# Antibody Fv design against catechol 2,3-dioxygenase

The target is catechol 2,3-dioxygenase from Geodermatophilus.

Target sequence: MDVAVVSVPVSDQEAAVRFWTGTAGLQVLADAEFAPGVRWVQVGVLGAATSLSLVTWFERMPPGSLQGVVFEVDDVDAAYARLSAAGLRFEGPLTTEAWGRQAVFRDPDGNGFVLSGRAPR

Starting Fv, with the heavy chain (HC) and light chain (LC) each numbered sequentially: VH: QVQLPESGPRLVKPSETLSLTCSVSGESINIDQILWTWIRQHPGKGLEWIGNILPNGKAYYSPSLKTRLTISIDTSKNQFYLRLNSATAADTAVYYCARFQFEFDPRTFTYELSQVWGQGTTVTVSS VL: DIVMTQSPLSLPVTPGEPASISCRSSQSYLNSLGDDLLDWYLQKPGQSPQLLIYLASNRASGVPDRFSGSGSGTYFTLKISRVEAEDVGVYYCMQANSTGYTFGQGTKVEIK

Predicted complex (target, then binder):
């Protein structure tokens, strides 16, 4: 069993696509309209097991309500520098914790994400 | 089983507001990837789409009706509504509410569409 | 303005024989996956419309396999391989497009 898709609640799918592809450097995996009010939008890394869907229709998930999704990277210092240069705003510098180095960032709606690299053993 | 009875006044005077309620029974109106839909059928004529609403309250309107039209939803009452201001004789029709359900498969980028329609209610706009 | 034109508007049929209805759109409308957003509906006498086909060729759940849809772009066809008495009613095509949904004018299918 794998996690195939994580739903990210957004207010504006177009703005969210610009953030995830332009600022965060992910790829559009699907972006298709099927009816008035039905636009399926999915972003991620091509070939990765898990992707993000950018959704507007969950009543119990208001835009910005998702927190704690972790992006694990091999070189977190390089990723932090690259993403900062692309305009992604972190809620502080990389910090070192027992489990690794991390920084929090938010999408345009305030959904919270963690950029993380594992600590050396 | 899901049922979608439409209700409201069957006679509306010209210039007044046409107001209908769709009551959803057998399931919660707050279900993912469902469009709650209004469609009408004029006497002896075909079908015309009026608009859609999502459970979060975002609505999409036919361009021809948009300036007079409000569609709203109350998830606590399991109902959604149609208001059409400034009614004219051209608004005489059978009005249907419908549930358009999309079940999207994110791995294959395919979906299944299923629908449930109300029985329809006739609204006459006349002096 | 998007116009959906069905042909024929009236189709008398003999049970057991095939039937075909065409639908022409004034404008092609595909989503970014290349899907034609074209549905077919049947409204039986005294009933609400029911979905038969979506995405031009996919049968809705519970629809008999004698119904099939085909076509792309601006020209679409609904076929009934062997008409049954229960297939009478008005058939509509509908395109989901930039202005919402647009229905064709309907094709009345009735037994000769």
């Amino acid at each position: 069993m794998d996690v195939a898709v994580v739903s990210v609640p957004v207010s504006d799918q177009e703005a969210a696509v610009r953030f995830w592809t332009g600022t965060a450097g992910l790829q559009v995996l699907a972006d298709a309209e099927f009816a008035p009010g039905v636009r399926w939008v999915q972003v991620g890394v091509l070939g990765a097991a898990t992707s993000l869907s950018l959704v507007t229709w969950f009543e119990r998930m208001p835009p910005g309500s998702l927190q704690g999704v972790v992006f694990e990277v091999d070189d977190v210092d390089a990723a932090y520098a690259r993403l900062s240069a692309a305009g992604l705003r972190f809620e502080g510098p990389l910090t070192t914790e027992a489990w690794g180095r991390q920084a929090v960032f938010r999408d345009p709606d305030g959904n919270g994400f963690v950029l993380s690299g594992r600590a050396p053993r | 089983q899901v049922q979608l009875p439409e209700s409201g006044p069957r006679l509306v005077k010209p210039s007044e507001t046409l107001s209908l309620t769709c009551s959803v029974s057998g399931e919660s109106i707050n279900i993912d990837q469902i469009l709650w839909t209004w469609i009408r059928q004029h006497p002896g004529k075909g079908l015309e789409w009026i608009g859609n609403i999502l459970p979060n309250g975002k609505a999409y309107y036919s361009p021809s009706l948009k300036t007079r039209l409000t569609i709203s939803i109350d998830t606590s009452k399991n109902q959604f509504y149609l208001r059409l201001n400034s009614a004219t004789a051209a608004d005489t029709a059978v009005y249907y509410c419908a549930r358009f359900q999309f079940e999207f498969d994110p791995r294959t980028f395919t979906y299944e569409l299923s629908q449930v329609w109300g029985q329809g209610t006739t609204v006459t706009v006349s002096s | 303005d998007i116009v959906m034109t069905q042909s024929p508007l009236s189709l008398p049929v003999t049970p057991g024989e095939p039937a075909s209805i065409s639908c022409r759109s004034s404008q092609s409308y595909l989503n970014s996956l290349g899907d034609d957003l074209l549905d077919w509906y049947l409204q039986k006498p005294g009933q609400s419309p029911q979905l038969l086909i979506y995405l031009a060729s996919n049968r809705a759940s519970g629809v008999p396999d004698r119904f099939s849809g085909s076509g792309s772009g601006t020209y679409f066809t609904l076929k009934i391989s062997r008409v049954e008495a229960e297939d009478v009613g008005v058939y509509y095509c509908m395109q989901a497009n930039s202005t919402g949904y647009t229905f064709g004018q309907g094709t009345k299918v009735e037994i000769k």

All structures and outcomes here reflect how a prediction model sees the interface, and none comes from a laboratory measurement.

1. With HC Asn56→Phe and HC Tyr111→Asp, the mutant is a poorer predicted binder than the starting design. Originally, HC Asn56 hydrogen-bonds to the backbone of target Thr56, and HC Tyr111 rests against target Phe34. The mutant cannot be placed reliably, so its contacts are unknown. Losing a hydrogen-bonding side chain and putting a charge beside an aromatic ring could each be costly. Neither replacement is kept.

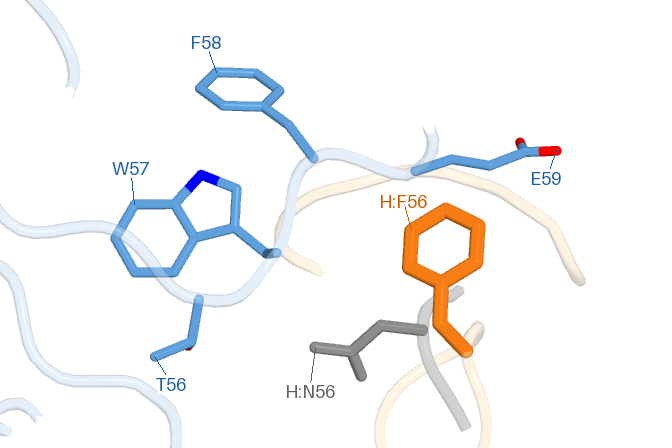
HC Asn56→Phe near target Thr56, Trp57, Phe58 and Glu59, with the old side chain gray, the new one orange and the target residues blue. These views use one predicted model apiece and draw its polar contacts as dashes; the description keeps to bonds found in a majority of the models.

2. HC Tyr111→Phe alone performs about as well as the starting design in silico. Either ring lies against target Phe34, which suggests that the hydroxyl adds little. Nearby, LC Leu55 reaches target Phe34, while HC Phe102 trades target Phe34 and Ala35 for Trp57. The starting design stays in place.

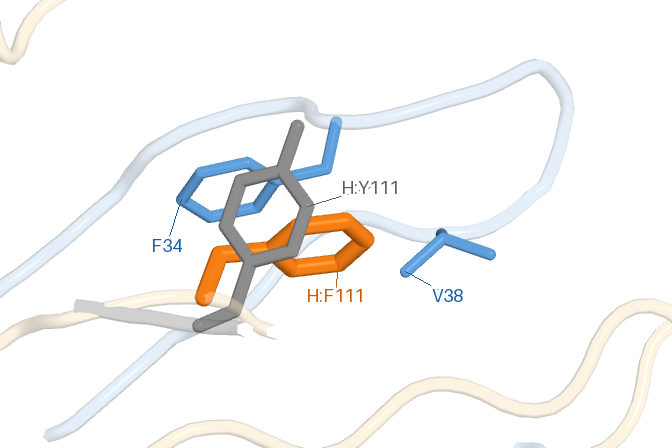
HC Tyr111→Phe beside target Phe34 and Val38.

3. HC Ile31→Phe and HC Gln33→Ala are made together, and the modelled interface improves. HC Ile31 has no consistent partner, whereas the phenylalanine reaches Val5, Trp40 and Ser53 on the target's strands. HC Ala33 retains the contact with target Trp57. HC Glu27 gains a salt bridge to target Arg60, although it also approaches the like-charged target Glu59, which loses its hydrogen bond from HC Asn30. Covering a largely nonpolar patch with a ring is a plausible source of the gain, but the replacements are not tested separately. Both are carried forward.

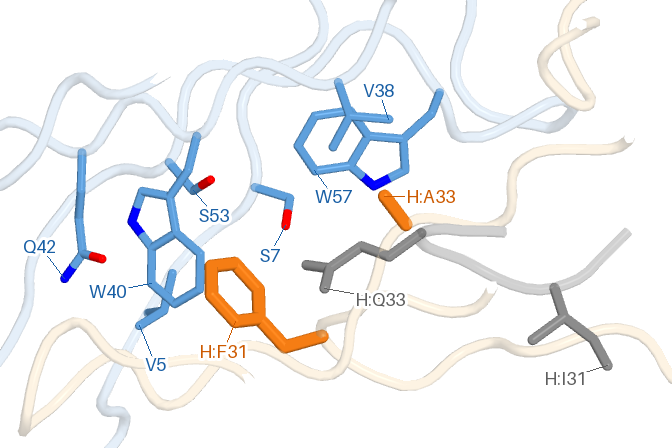
HC Ile31→Phe and HC Gln33→Ala, with the old binder overlaid on the new pose, among target Val5, Val38, Trp40, Ser53 and Trp57.

4. The mutant carrying HC Leu35→Tyr and HC Tyr111→Phe underperforms the best design so far in silico and is dropped. HC Tyr35 keeps the leucine's contact with target Val38 and adds target Ala35, but HC Tyr60 loses target Pro36. HC Phe111 still meets target Phe34. Since that replacement is neutral in mutant 2, suspicion falls on HC Tyr35, which may be too bulky or polar for this spot.

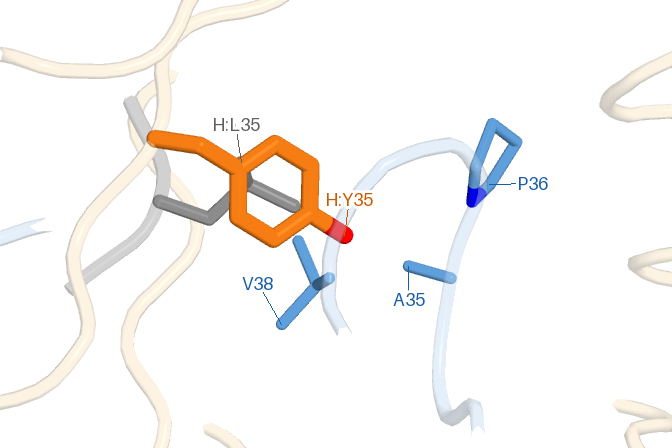
HC Leu35→Tyr next to target Ala35, Pro36 and Val38.

5. Combining HC Leu35→Gly with LC Asn31→Gln makes the modelled interface deteriorate sharply. Glycine has no side chain to cover target Val38 and only grazes it. LC Gln31 preserves both the contact with target Ala32 and the hydrogen bond to the backbone of target Glu33. Elsewhere, the salt bridge to target Arg60 disappears, and HC Phe31 loses target Val5. A gap left by the leucine seems the likelier cause, though the longer amide may contribute. The pair is discarded.

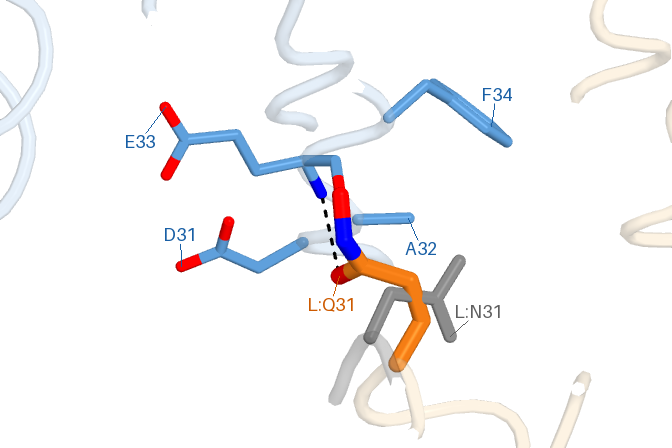
LC Asn31→Gln alongside target Asp31, Ala32, Glu33 and Phe34.

6. HC Ala33→Ile with HC Tyr111→Val is about level with the best design so far by the score, and is not adopted. HC Ile33 touches target Val38 as well as Trp57, and HC Val111 maintains the contact with target Phe34. However, HC Phe31 loses target Ser53, and HC Phe104 loses target Trp57. New nonpolar contact may be offset by disturbance to the neighbouring rings.

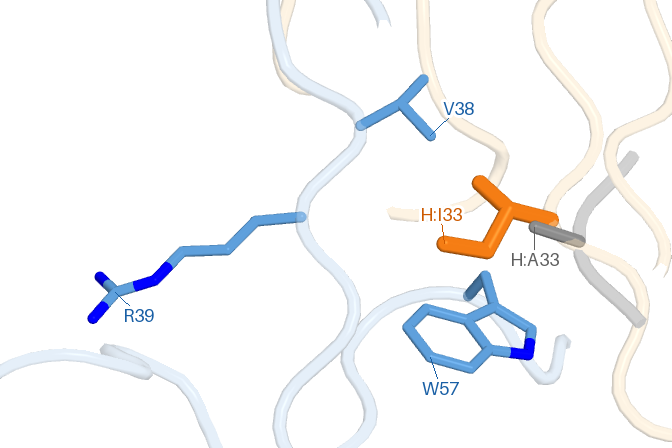
HC Ala33→Ile with target Val38, Arg39 and Trp57.

7. HC Ser28→Tyr plus LC Asn31→Ile gives a poorer predicted binder, so the best design so far stands. HC Ser28 only brushes target Phe58, and the tyrosine finds no lasting partner. LC Ile31 lies against target Ala32 and Phe34, but its side chain cannot make the asparagine's hydrogen bond to the backbone of target Glu33. That strand probably prefers a polar partner. The salt bridge to target Arg60 and the contact of HC Phe31 with target Val5 also vanish, so the cause remains uncertain.

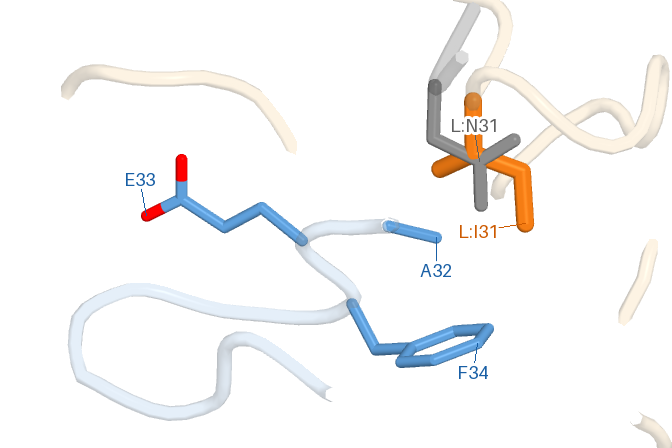
LC Asn31→Ile beside target Ala32, Glu33 and Phe34.

8. On its own, HC Tyr111→Val outperforms the best design so far in silico and is kept. Valine still touches target Phe34, while LC Leu55 now joins it there and HC Ala33 reaches target Val38. Given that phenylalanine makes no difference in mutant 2, a compact nonpolar side chain may let the surrounding loops settle closer than a ring does. Mutant 6 differs from this one only by HC Ile33, which therefore appears to cancel the benefit.

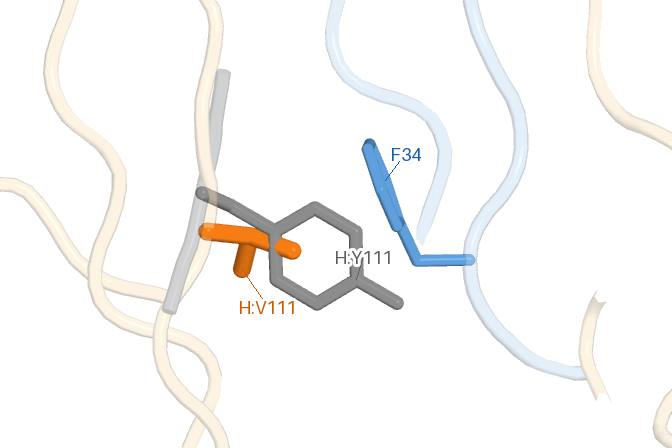
HC Tyr111→Val against target Phe34.

9. After HC Asp105→Leu and LC Leu55→Tyr, the modelled interface is essentially as good as before. HC residue 105 hardly reaches target Trp40 in either form, and LC Tyr55 takes over the leucine's contact with target Phe34. Target Trp40 gains HC Val111 as a partner but loses HC Phe31. The packing seems to be redistributed with no net benefit, and neither replacement is retained.

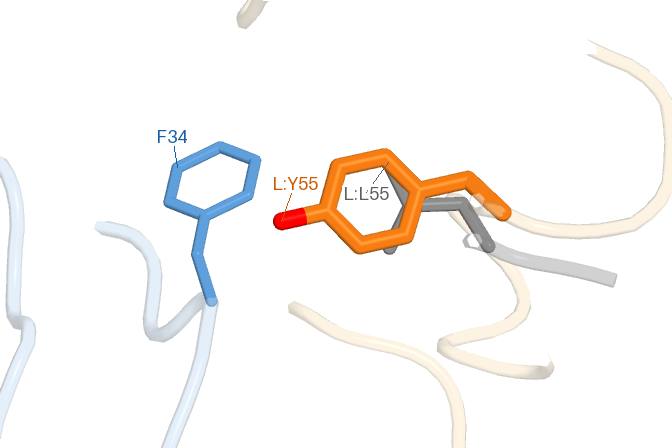
LC Leu55→Tyr next to target Phe34.

10. HC Asp32→Ala together with LC Gly100→Thr is superior by the score, and this mutant becomes the best design so far. HC residue 32 hydrogen-bonds to target Trp57 through its own backbone, so the bond survives. LC residue 100 stays at the fringe of target Pro36. LC Ser98 gains a contact with target Glu33, while HC Phe31 loses target Trp40. These contacts do not clearly explain the gain. Removing a negative charge near the loop bearing target Glu59 might help, as might replacing a flexible glycine.

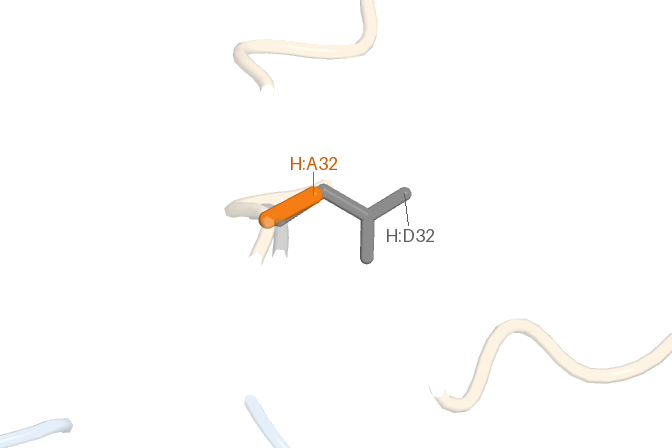
HC Asp32→Ala, with no target residue near enough to be drawn.

11. HC Ile29→Glu is inferior by the score and is set aside. The isoleucine only skims target Phe58, and the glutamate has no regular target contact, while HC Phe31 picks up target Phe58. Direct contacts thus say little about the decline. The isoleucine may support the shape of the first HC binding loop, or the added charge may be unwelcome near target Glu59.

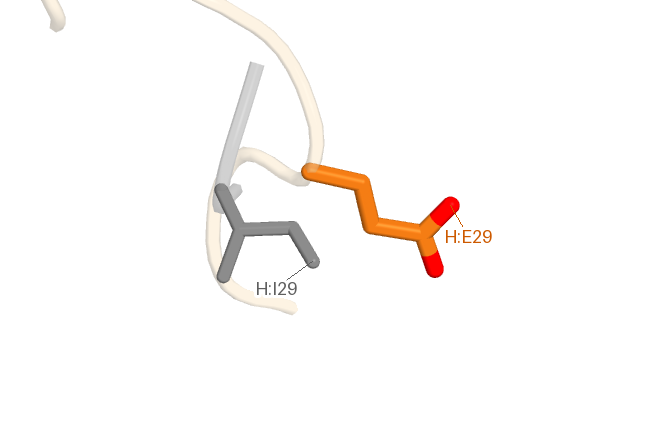
HC Ile29→Glu, with no target residue in drawing range.

12. LC Thr99→Ser yields a comparable predicted binder. Both residues make only glancing contact with target Pro36, and no other contacts change. The threonine's extra methyl group appears to matter little at this edge of the site. The best design so far keeps its threonine.

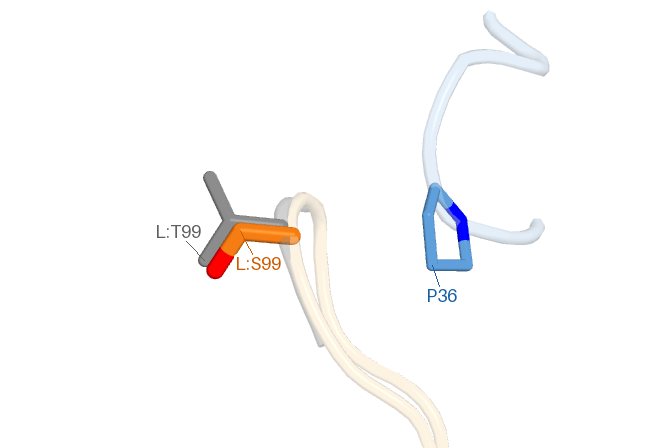
LC Thr99→Ser near target Pro36.

13. With HC Glu112→Asp, performance in silico is about the same, and the replacement is not taken up. Neither acid engages the target consistently, and shortening the side chain preserves its charge. HC Trp49 loses target Pro36 and LC Ser98 loses target Glu33, apparently at little cost.

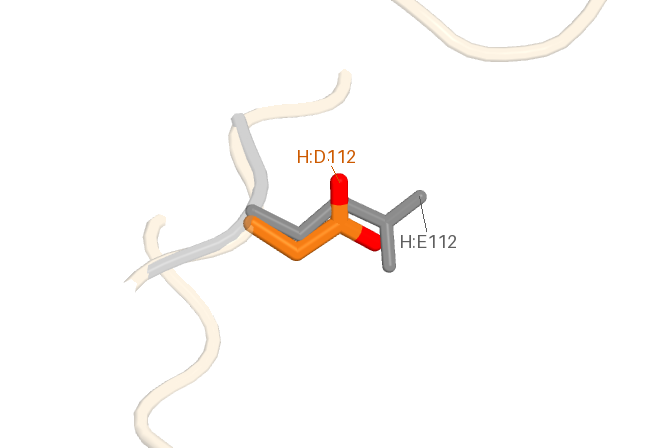
HC Glu112→Asp, with no target residue close enough to show.

14. The mutant with HC Leu35→Ile and HC Phe109→Thr is a far poorer predicted binder and is rejected. HC Phe109 spreads across target Leu29, Ala30 and Trp40, whereas threonine scarcely reaches the first two. HC Ile35 keeps target Val38 and adds target Ala35. The binder shifts on the target, giving HC Phe102 and Phe104 new contacts but breaking the salt bridge to target Arg60. Loss of a broad aromatic anchor is a reasonable explanation, although the differently branched HC Ile35 may share the blame.

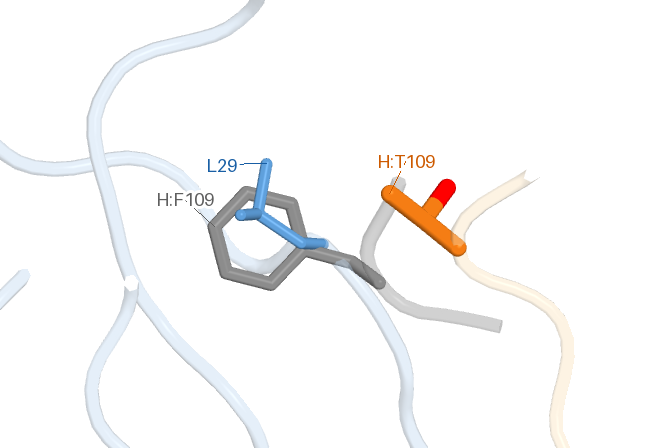
HC Phe109→Thr near target Leu29, with the old binder overlaid on the new pose.

15. HC Thr110→Asp roughly ties with the best design so far by the score and is not carried forward. Old and new side chains alike have only marginal contact with target Trp40, although LC Leu33 loses its contact with that residue. The charge is probably tolerated because this position, unlike its two neighbours in the chain, contributes little packing.

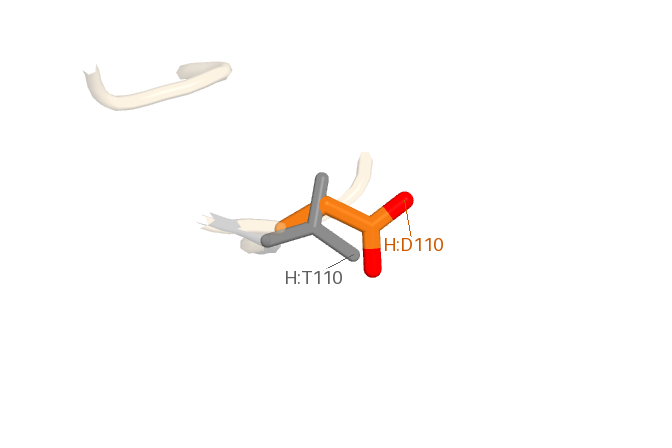
HC Thr110→Asp beside target Trp40.

16. Following HC Tyr60→Ser, the modelled interface neither improves nor deteriorates appreciably. The tyrosine lies over target Pro36 and Gly37, which serine hardly reaches, and HC Ala33 also loses target Val38. The contacts do not explain why this costs so little, but the ring may be peripheral to the main site. The replacement is not kept.

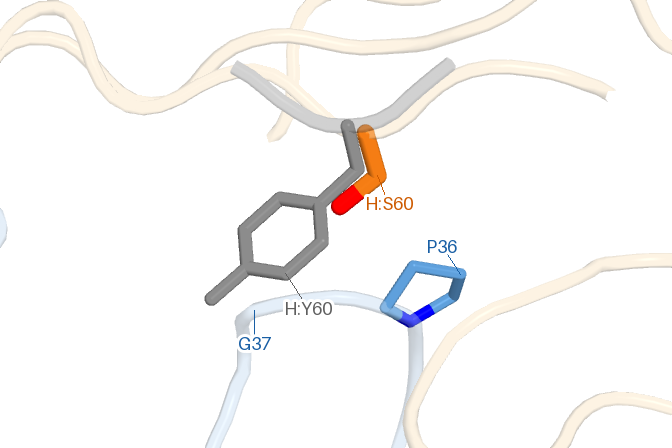
HC Tyr60→Ser next to target Pro36 and Gly37.

The best design overall is mutant 10, which carries HC Ile31→Phe, HC Asp32→Ala, HC Gln33→Ala, HC Tyr111→Val and LC Gly100→Thr. It is a far better predicted binder than the starting design, and its interface is modelled with confidence.

Final sequence: VH: QVQLPESGPRLVKPSETLSLTCSVSGESINFAAILWTWIRQHPGKGLEWIGNILPNGKAYYSPSLKTRLTISIDTSKNQFYLRLNSATAADTAVYYCARFQFEFDPRTFTVELSQVWGQGTTVTVSS VL: DIVMTQSPLSLPVTPGEPASISCRSSQSYLNSLGDDLLDWYLQKPGQSPQLLIYLASNRASGVPDRFSGSGSGTYFTLKISRVEAEDVGVYYCMQANSTTYTFGQGTKVEIK

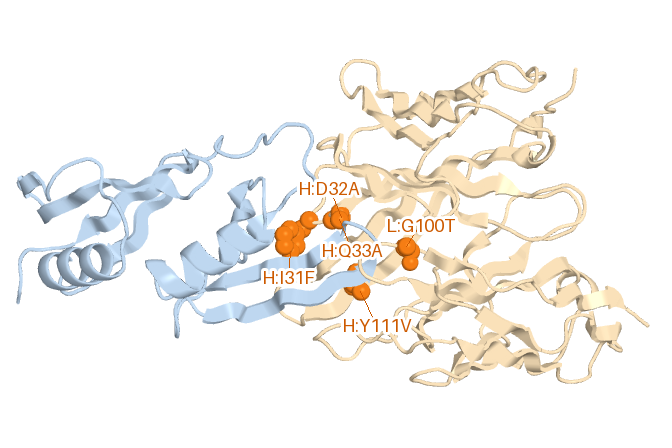
The whole final complex, with the target pale blue, the binder pale orange and the side chains that differ from the start as orange spheres.

The predictions favor a binder that covers the target's nonpolar strand surface with aromatic rings. HC Phe31 lies on target Val5 and Ser53, and HC Phe109 on target Leu29, Ala30 and Trp40. HC Phe102 and Phe104, which are never varied, together cover target Phe34, Ala35, Val38, Trp40 and the loop residue Trp57. Around these rings, smaller nonpolar side chains are preferred: valine at HC 111 against target Phe34, alanine at HC 33 against target Val38 and Trp57, and leucine at HC 35 against target Val38. Every mutant that changes this leucine is a poorer predicted binder, though each has a second replacement.

The favored models also keep polar partners for the target's backbone, with LC Asn31 bonding to target Glu33, LC Ser32 to target Asp31, HC Asn52 to target Pro36 and HC Asn56 to target Thr56. HC Glu27 pairs with target Arg60, a salt bridge missing from several of the poorer mutants. HC Ala32 and LC Thr100 are favored as a pair.

The predictions argue against glutamate at HC 29. On the less certain evidence of paired replacements, they also argue against a small polar residue at HC 109, a charge at HC 111, and nonpolar residues in place of LC Asn31 or HC Asn56. The replacements tried at HC 60, 105, 110 and 112 and at LC 55 and 99 are tolerated but bring no predicted gain.